The target was the tRNA threonylcarbamoyladenosine biosynthesis protein TsaE from the Parcubacteria group.

Target sequence: MKIKSASLIETRRAVRAALQRGVGNKKGNGAVVFALSGPLGAGKTTFVKIAARELKARGKVKSPTFVLIRKHIIPRSGRVVIHIDAYRIEKESEFVKIGFRDIVKDDRNIVFVEWPEKIKKLIPKNAVKITFAYGPAKNERIINIK

Starting minibinder sequence: MTEDEFIEIADKIFQKYLDAWDNDDDLAGQAEAISELAALIADYDGDYDLFKEAYDAIYDEQEELLELLKEQSQ

A model of the two together, with the target as the first chain:
Amino acid sequence: MKIKSASLIETRRAVRAALQRGVGNKKGNGAVVFALSGPLGAGKTTFVKIAARELKARGKVKSPTFVLIRKHIIPRSGRVVIHIDAYRIEKESEFVKIGFRDIVKDDRNIVFVEWPEKIKKLIPKNAVKITFAYGPAKNERIINIK
Amino acid sequence: MTEDEFIEIADKIFQKYLDAWDNDDDLAGQAEAISELAALIADYDGDYDLFKEAYDAIYDEQEELLELLKEQSQ
Repeated sequence: MKIKSASLIETRRAVRAALQRGVGNKKGNGAVVFALSGPLGAGKTTFVKIAARELKARGKVKSPTFVLIRKHIIPRSGRVVIHIDAYRIEKESEFVKIGFRDIVKDDRNIVFVEWPEKIKKLIPKNAVKITFAYGPAKNERIINIK
Repeated sequence: MTEDEFIEIADKIFQKYLDAWDNDDDLAGQAEAISELAALIADYDGDYDLFKEAYDAIYDEQEELLELLKEQSQ
């Protein structure tokens, strides 16, 4: 599914579609994982913020945190939005050390990974894959939910 | 105002809301963005579905925000 977006309201439509595919249709064990690929500034981080708000997560980051992992509690649900930015990872073993495998095994977690190609072998095969690209017009993005 | 003008202004307000949310869950900044949306909506008498979408994106959180602000004042 491809969605052109020139506004945050239109990006929200893509977020809602992605959440329905991942969270709304979840039937398996482990975390729901969204793998977000695309160039810097193409809207990946904003997508995660809108998604966290759609899930009723709070903006305050639950400590302790690794620099690469931000946890946002969803009140009264036991669920957690986990935002991971792998941009600066040099080795996949660094990601194992921060507990990525435990994070994706925990079915209370809703995980958004930016730059998933940096840890390709660790991304679950059933992850919802989302690609971001610049569109031809100013502020236009192309969001493809695979 | 036109639909495009409404979307542009609502988008800026939504960005202000998200920035406040991302700023250590700044509840006062979130409330300010909701107040700006209410003023924008008061001046818009166009397509109801567009109005409702902007409302749901930002205003729907107002009840939760009020509860959180009350908890902070305890």

No structure or outcome described here was measured experimentally; all are a model's predictions.

## Mutant 1

It seemed from the model that the binder edits Asp11Asn, Asp22Ile and Leu68Gln left affinity far below that of the starting design, the initial reference. Asp11 had hydrogen-bonded to the backbone of target Leu8, Asp22 had formed a salt bridge with target Lys49, and Leu68 had rested against target Arg58. The mutant could not be placed reliably, so its contacts were unknown.

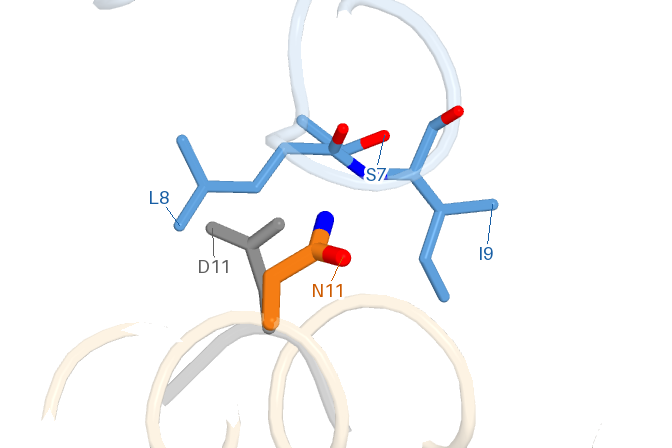
Asp11Asn overlaid on the reference pose near target Ser7 and Leu8, with the old side chain gray, the new one orange and target residues blue. Dashes in these pictures mark polar contacts in a single prediction; the text goes by what most predictions agree on, which may be fewer bonds.

## Mutant 2

For Ile7Tyr, Asp22Asn and Glu61Leu, the predicted change in binding was a large decrease. Ile7 had only grazed target Ser7, while Asp22 and Glu61 had paired with target Lys49 and Arg53. No dependable pose emerged, possibly because neutral side chains could not complement those positive charges.

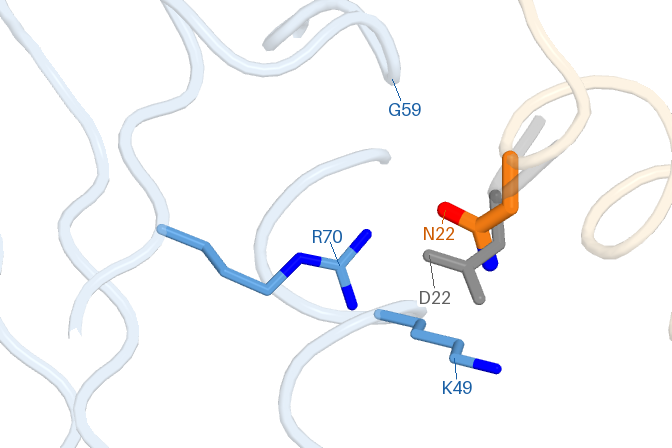
Asp22Asn overlaid on the reference pose near target Lys49, Gly59 and Arg70.

## Mutant 3

Per the model, binding after Glu53Arg moved far below the reference. The arginine still lay against target Ile9, but the salt bridge to target Arg13 was gone. This lone edit put a positive charge beside a positive patch, which suggested that the acid had mattered for its charge.

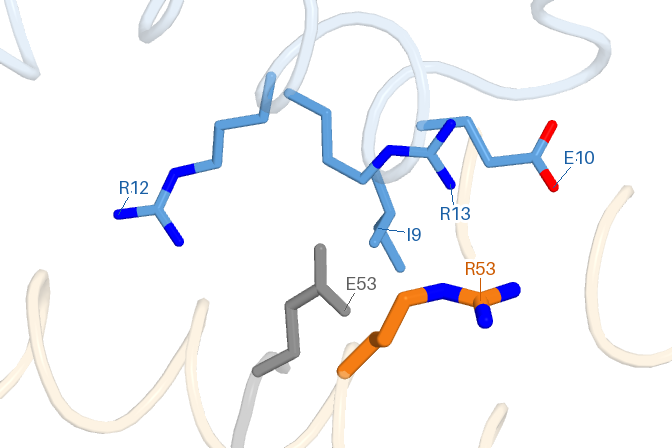
Glu53Arg with target Ile9, Glu10, Arg12 and Arg13.

## Mutant 4

Phe14Ile, Trp21Phe and Glu61His appeared to leave predicted affinity much lower. Phe14 had touched target Leu8 and Ile50, and Glu61 had paired with target Arg53. Trp21 had nestled among target Lys49, Ala52, Arg53, Arg58, Gly59 and His72, hydrogen-bonding to the target's Ala57 backbone. Phenylalanine's ring cannot donate that bond, but without a trustworthy pose no edit could be singled out.

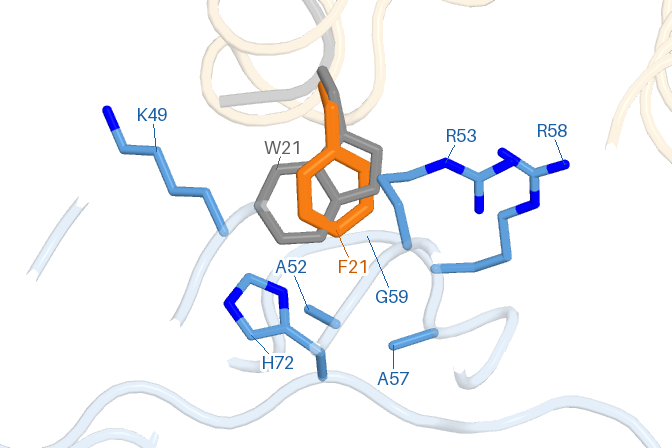
Trp21Phe among target Lys49, Ala52, Arg53, Ala57 and His72.

## Mutant 5

The computed change in binding for Asp22Ile alone was a steep decrease, and the model found no convincing placement. Isoleucine is branched and nonpolar, so it could not replace the salt bridge to target Lys49. That pairing probably helped to position the binder's first helix.

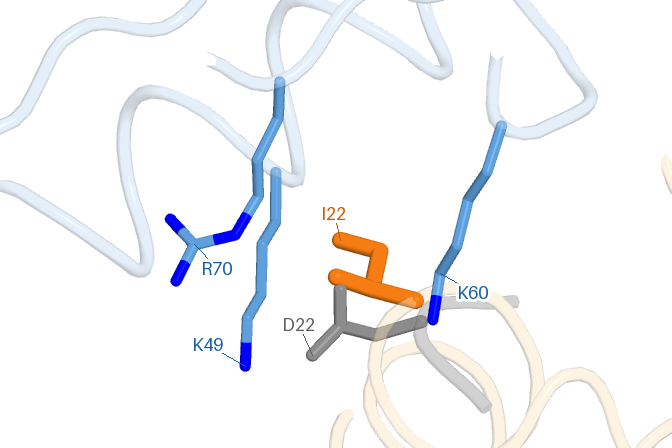
Asp22Ile with target Lys49, Lys60 and Arg70.

## Mutant 6

After Trp21Phe, Asp22Ile and Gln30Glu, modelled binding moved downward from the reference. The binder shifted: Phe21 lacked the hydrogen bond to target Ala57, and Ile22 leaned on target Lys49, Ala52 and His72 without a salt bridge. Glu30 turned a hydrogen bond with target Arg58 into a salt bridge, which apparently did not repay the losses.

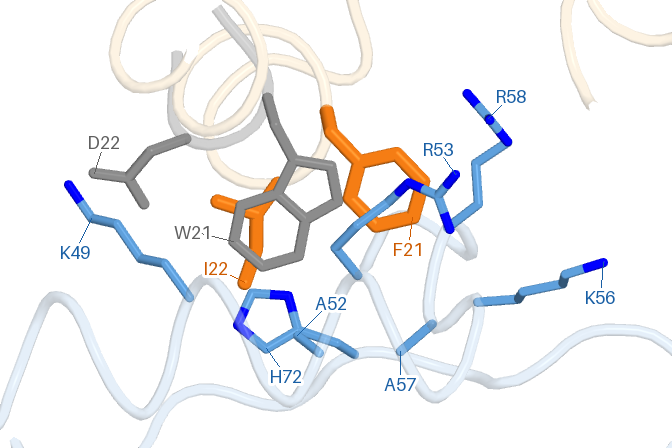
Trp21Phe and Asp22Ile with target Lys49, Ala52, Arg53, Ala57 and His72.

## Mutant 7

It seemed that Trp21Tyr, Glu61Trp and Leu68Met left predicted affinity lower. Tyr21 kept the hydrogen bond to target Ala57 but covered less surface than tryptophan. Trp61 merely brushed target Arg53, giving up the salt bridge, while Met68 stayed against target Arg58. Either loss could have contributed.

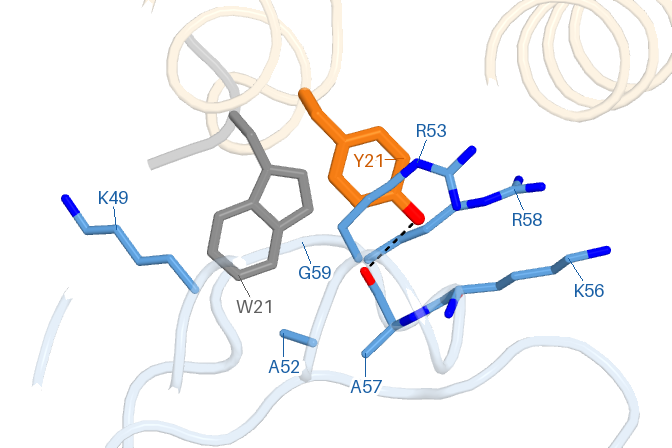
Trp21Tyr with target Lys49, Arg53, Ala57 and Arg58.

## Mutant 8

For Phe14Trp, Ala28Glu and Glu61His, the predicted change in binding was a decrease. Trp14 kept target Leu8 but traded target Ile50 for Ile9 and Arg12. His61 touched target Arg53 without the former salt bridge, a plausible cost. Binder position 28 made no lasting contact before or after.

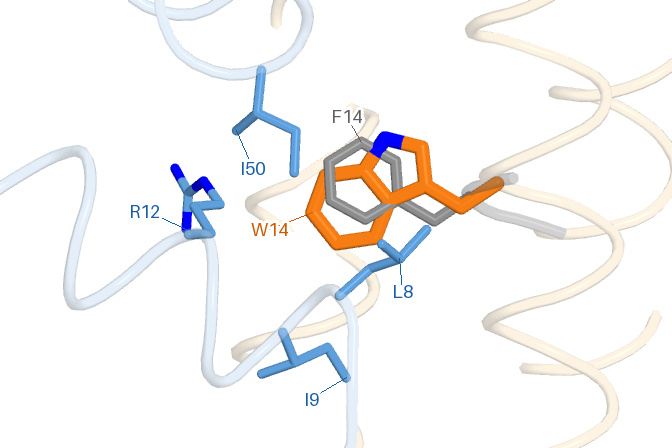
Phe14Trp with target Leu8, Ile9, Arg12 and Ile50.

## Mutant 9

Per the model, binding after Trp21Tyr, Asp22Ile and Glu61Trp moved sharply downward, and the pose was uncertain. The edits shrank the ring beside target Ala57 and removed acids that had paired with target Lys49 and Arg53. Together they may have loosened the binder's first and third helices from the target.

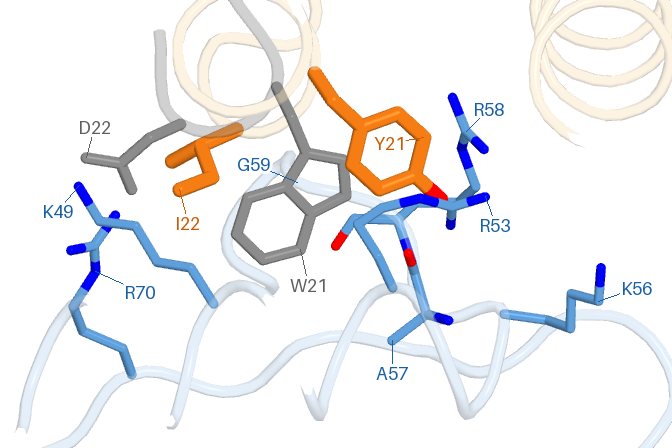
Trp21Tyr and Asp22Ile overlaid on the reference pose near target Lys49, Arg53 and Ala57.

## Mutant 10

Phe14Ile, Ala57Met and Leu68Gln appeared to leave predicted affinity higher, and all three were carried into a new reference. Ile14 kept target Leu8 but lost target Ile50, while Gln68 stayed against target Arg58, which exchanged a hydrogen bond with binder Gln30 for a salt bridge with binder Glu71. The longer Met57 may have fitted along target Arg12 better than alanine had, though its effect was never isolated.

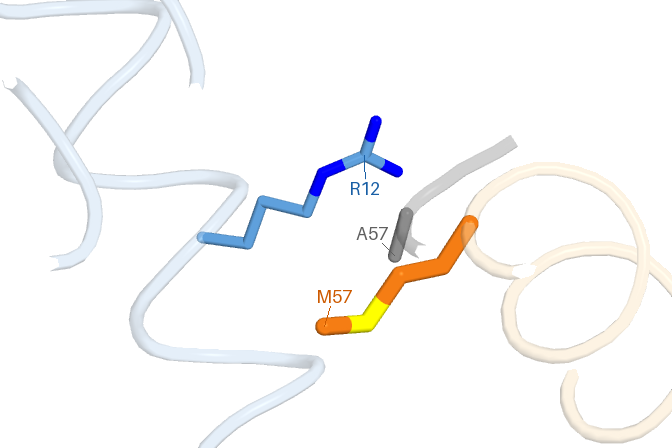
Ala57Met beside target Arg12.

## Mutant 11

The computed change in binding for Asp11Arg, Ile14Trp and Glu64Trp was a large decrease. Asp11 and Ile14 had both sat against target Leu8, and Glu64 had paired with target Arg58. Crowding around target Leu8 was one possible cause, but there was no reliable complex in which to check it.

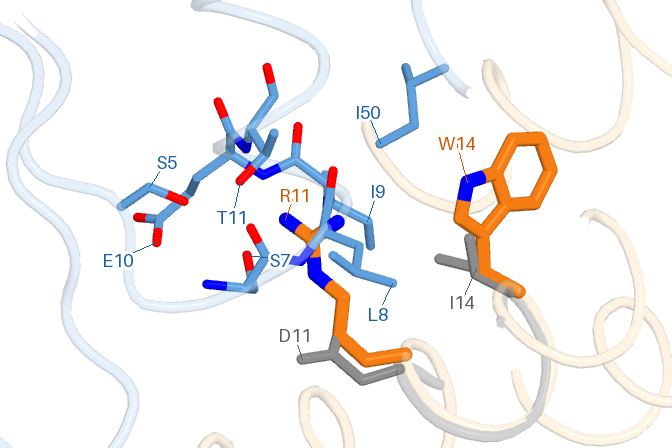
Asp11Arg and Ile14Trp overlaid on the reference pose near target Ser7, Leu8, Ile9 and Ile50.

## Mutant 12

After Asp11Asn, Asp22His and Glu53Ile, modelled binding fell far below the reference, with no settled pose. Each edit removed an acid: Asp11 had adjoined target Ser7 and Leu8, Asp22 had bridged to target Lys49 and Arg70, and Glu53 to target Arg13. Weaker charge complementarity was a likely explanation.

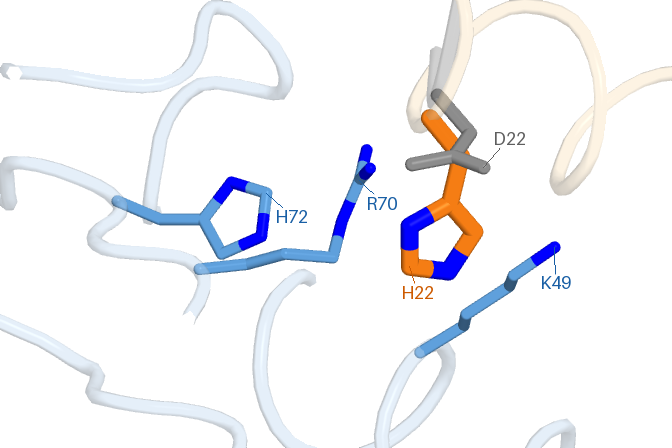
Asp22His overlaid on the reference pose near target Lys49, Arg70 and His72.

## Mutant 13

It seemed that Asp22Ala, Asp24Glu and Glu67Lys left predicted affinity far lower. Asp24 had scarcely reached target Lys60, and Glu67 had no regular partner. Suspicion therefore fell on losing Asp22's salt bridges to target Lys49 and Arg70, although the new pose was too uncertain to interpret.

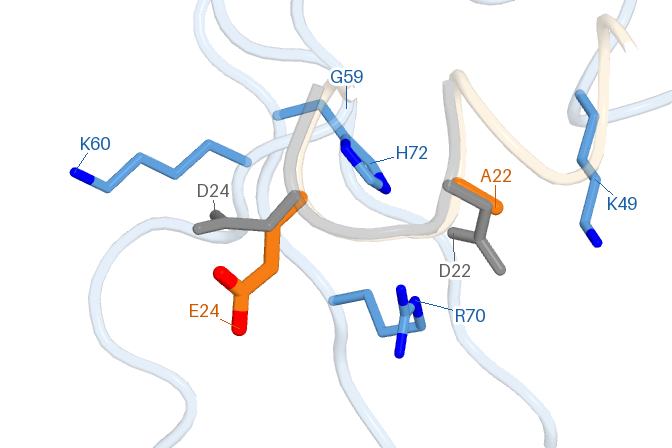
Asp22Ala and Asp24Glu overlaid on the reference pose near target Lys49, Lys60 and Arg70.

## Mutant 14

For Asp11Asn alone, the predicted change in binding was a decrease. The amide preserved the contacts with target Ser7 and Leu8, including the backbone hydrogen bond, so local contacts did not explain the drop. Farther away, binder Asp25 and Glu53 lost touch with target Lys60 and Ile9, respectively.

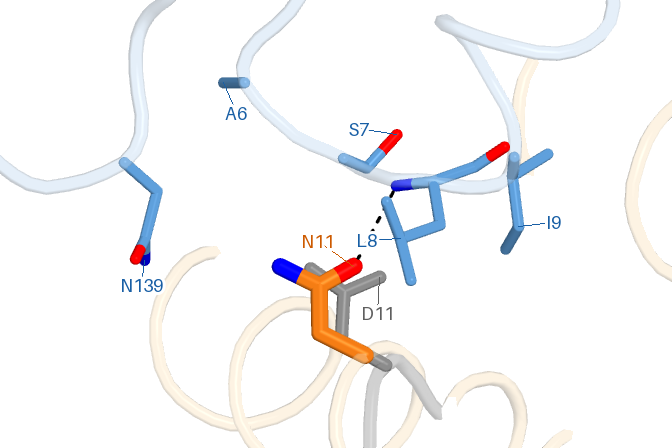
Asp11Asn with target Ala6, Ser7, Leu8 and Ile9.

## Mutant 15

Per the model, binding after Ser35Lys moved upward, and this mutant became the reference. Neither side chain at this site on the binder's second helix made sustained contact with the target, and binder Glu71 lost its salt bridge to target Arg58. The contacts offered no explanation for the gain.

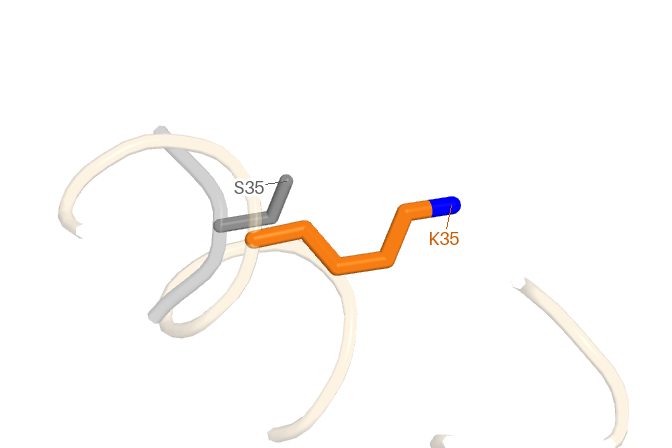
Ser35Lys, with no target residue near enough to draw.

## Mutant 16

Asp11Gln, Tyr17Phe and Asp25Tyr appeared to leave predicted affinity much lower. The old residues had hydrogen-bonded to the target's Leu8 backbone, Arg53 and Gly59 backbone, respectively, and Asp25 had also paired with target Arg58. Losing Tyr17's hydroxyl and Asp25's charge may have undone this polar network, but no credible pose was available.

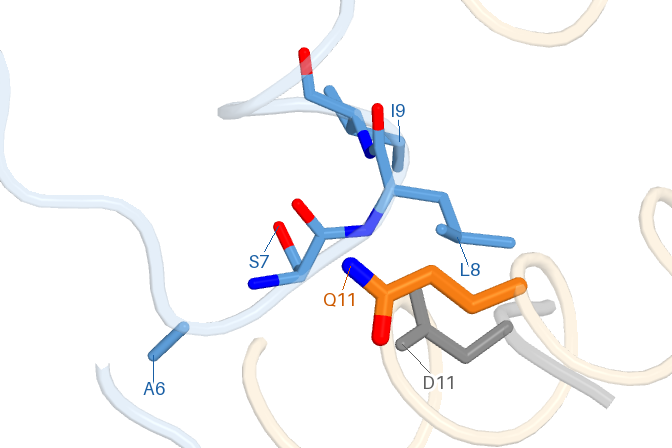
Asp11Gln overlaid on the reference pose near target Ser7, Leu8 and Ile9.

## Mutant 17

The computed change in binding for Asp11Asn, Asn23Glu and Glu61Trp was an increase, and all three entered the reference. Binder positions 23 and 61 had lacked stable contacts in the preceding reference. Now Glu23 paired with target Lys60, and Trp61 lay against target Arg53, as aromatic rings often do with arginine. Asn11 kept the hydrogen bond to target Leu8.

Elsewhere, binder Gln15 gained a hydrogen bond to target Thr46, while binder Tyr17 lost its bond to target Arg53. Since Asp11Asn alone had been unfavorable, the benefit probably involved one or both of its companions.

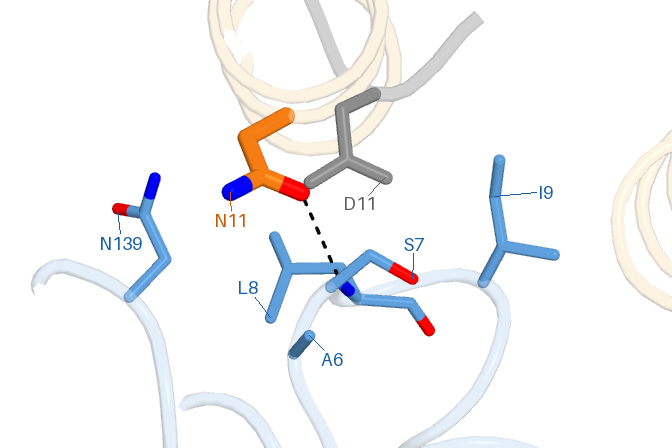
Asp11Asn with target Ser7, Leu8, Ile9 and Asn139.

## Mutant 18

After Ala31Leu, Glu64Met and Gln72Asp, modelled binding moved neither up nor down appreciably, and the reference stood. Met64 touched target Arg53 without the old salt bridge, and binder Trp61 lost that arginine. The previously unengaged position 72 gained a salt bridge to target Arg58, while position 31 stayed uninvolved. Gains and losses may have cancelled.

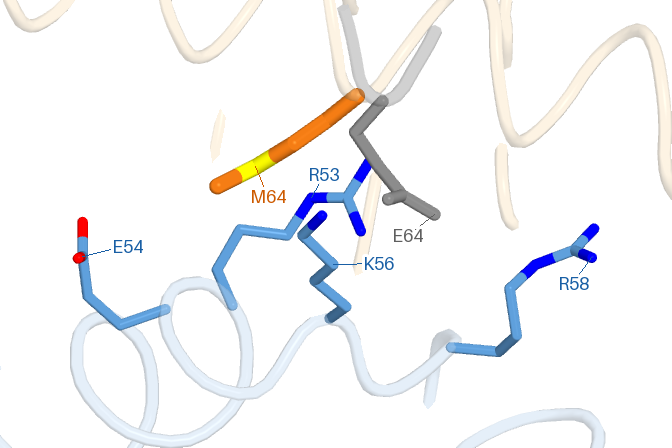
Glu64Met with target Arg53, Glu54, Lys56 and Arg58.

## Mutant 19

It seemed that Trp21Tyr, Asp49Lys and Glu64Met left predicted affinity far lower. Tyr21 held the hydrogen bond to target Ala57 but no longer reached target Lys49, Arg58, Gly59 or His72. Met64 again gave up the salt bridge to target Arg53, and binder position 49 had no steady partner either way. Because Glu64Met had been tolerated in other company, the smaller ring was a plausible cause, though the charge changes could also have mattered.

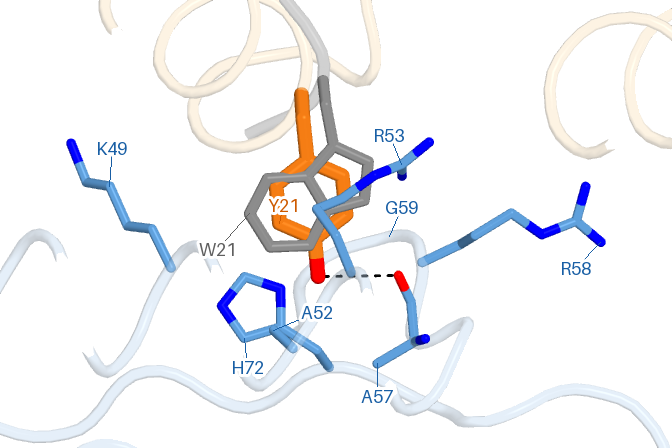
Trp21Tyr among target Lys49, Ala52, Arg53, Ala57 and His72.

## The resulting design

Mutant 17 was the best overall, with predicted binding far better than the start. It carried Asp11Asn, Phe14Ile, Asn23Glu, Ser35Lys, Ala57Met, Glu61Trp and Leu68Gln.

Final sequence: MTEDEFIEIANKIIQKYLDAWDEDDDLAGQAEAIKELAALIADYDGDYDLFKEAYDMIYDWQEELLEQLKEQSQ

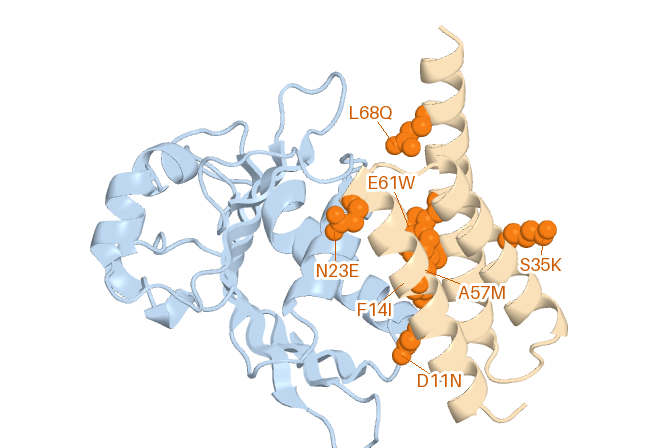
The whole final complex, with the target pale blue, the binder pale orange and side chains that differ from the start as orange spheres.

The predictions favored a large aromatic anchor surrounded by acids facing the target's lysines and arginines. Tryptophan at binder position 21 combined broad packing with a hydrogen bond to the target's Ala57 backbone. Every mutant with phenylalanine or tyrosine there fared worse, although each carried other edits. Single edits gave the clearest support for Asp22 opposite target Lys49 and Glu53 opposite target Arg13. In the final model, binder Glu23, Asp24, Asp60, Glu64 and Glu71 extended that charge pairing.

Near target Leu8 and Ile9, the favored designs had a compact hydrogen-bonding residue at binder position 11 and a hydrophobic one at 14. Along the third helix, Met57, Trp61 and Gln68 lay against target Arg12, Arg53 and Arg58, but each arrived with other edits, and Trp61 and Gln68 also appeared in poorer mutants. Binder Lys35 was favored for no visible interface reason.

The predictions argued against shrinking the binder's ring at 21, removing the acid at 22 or reversing the charge at 53, and, less certainly, against longer side chains at 11 or tryptophan at 14.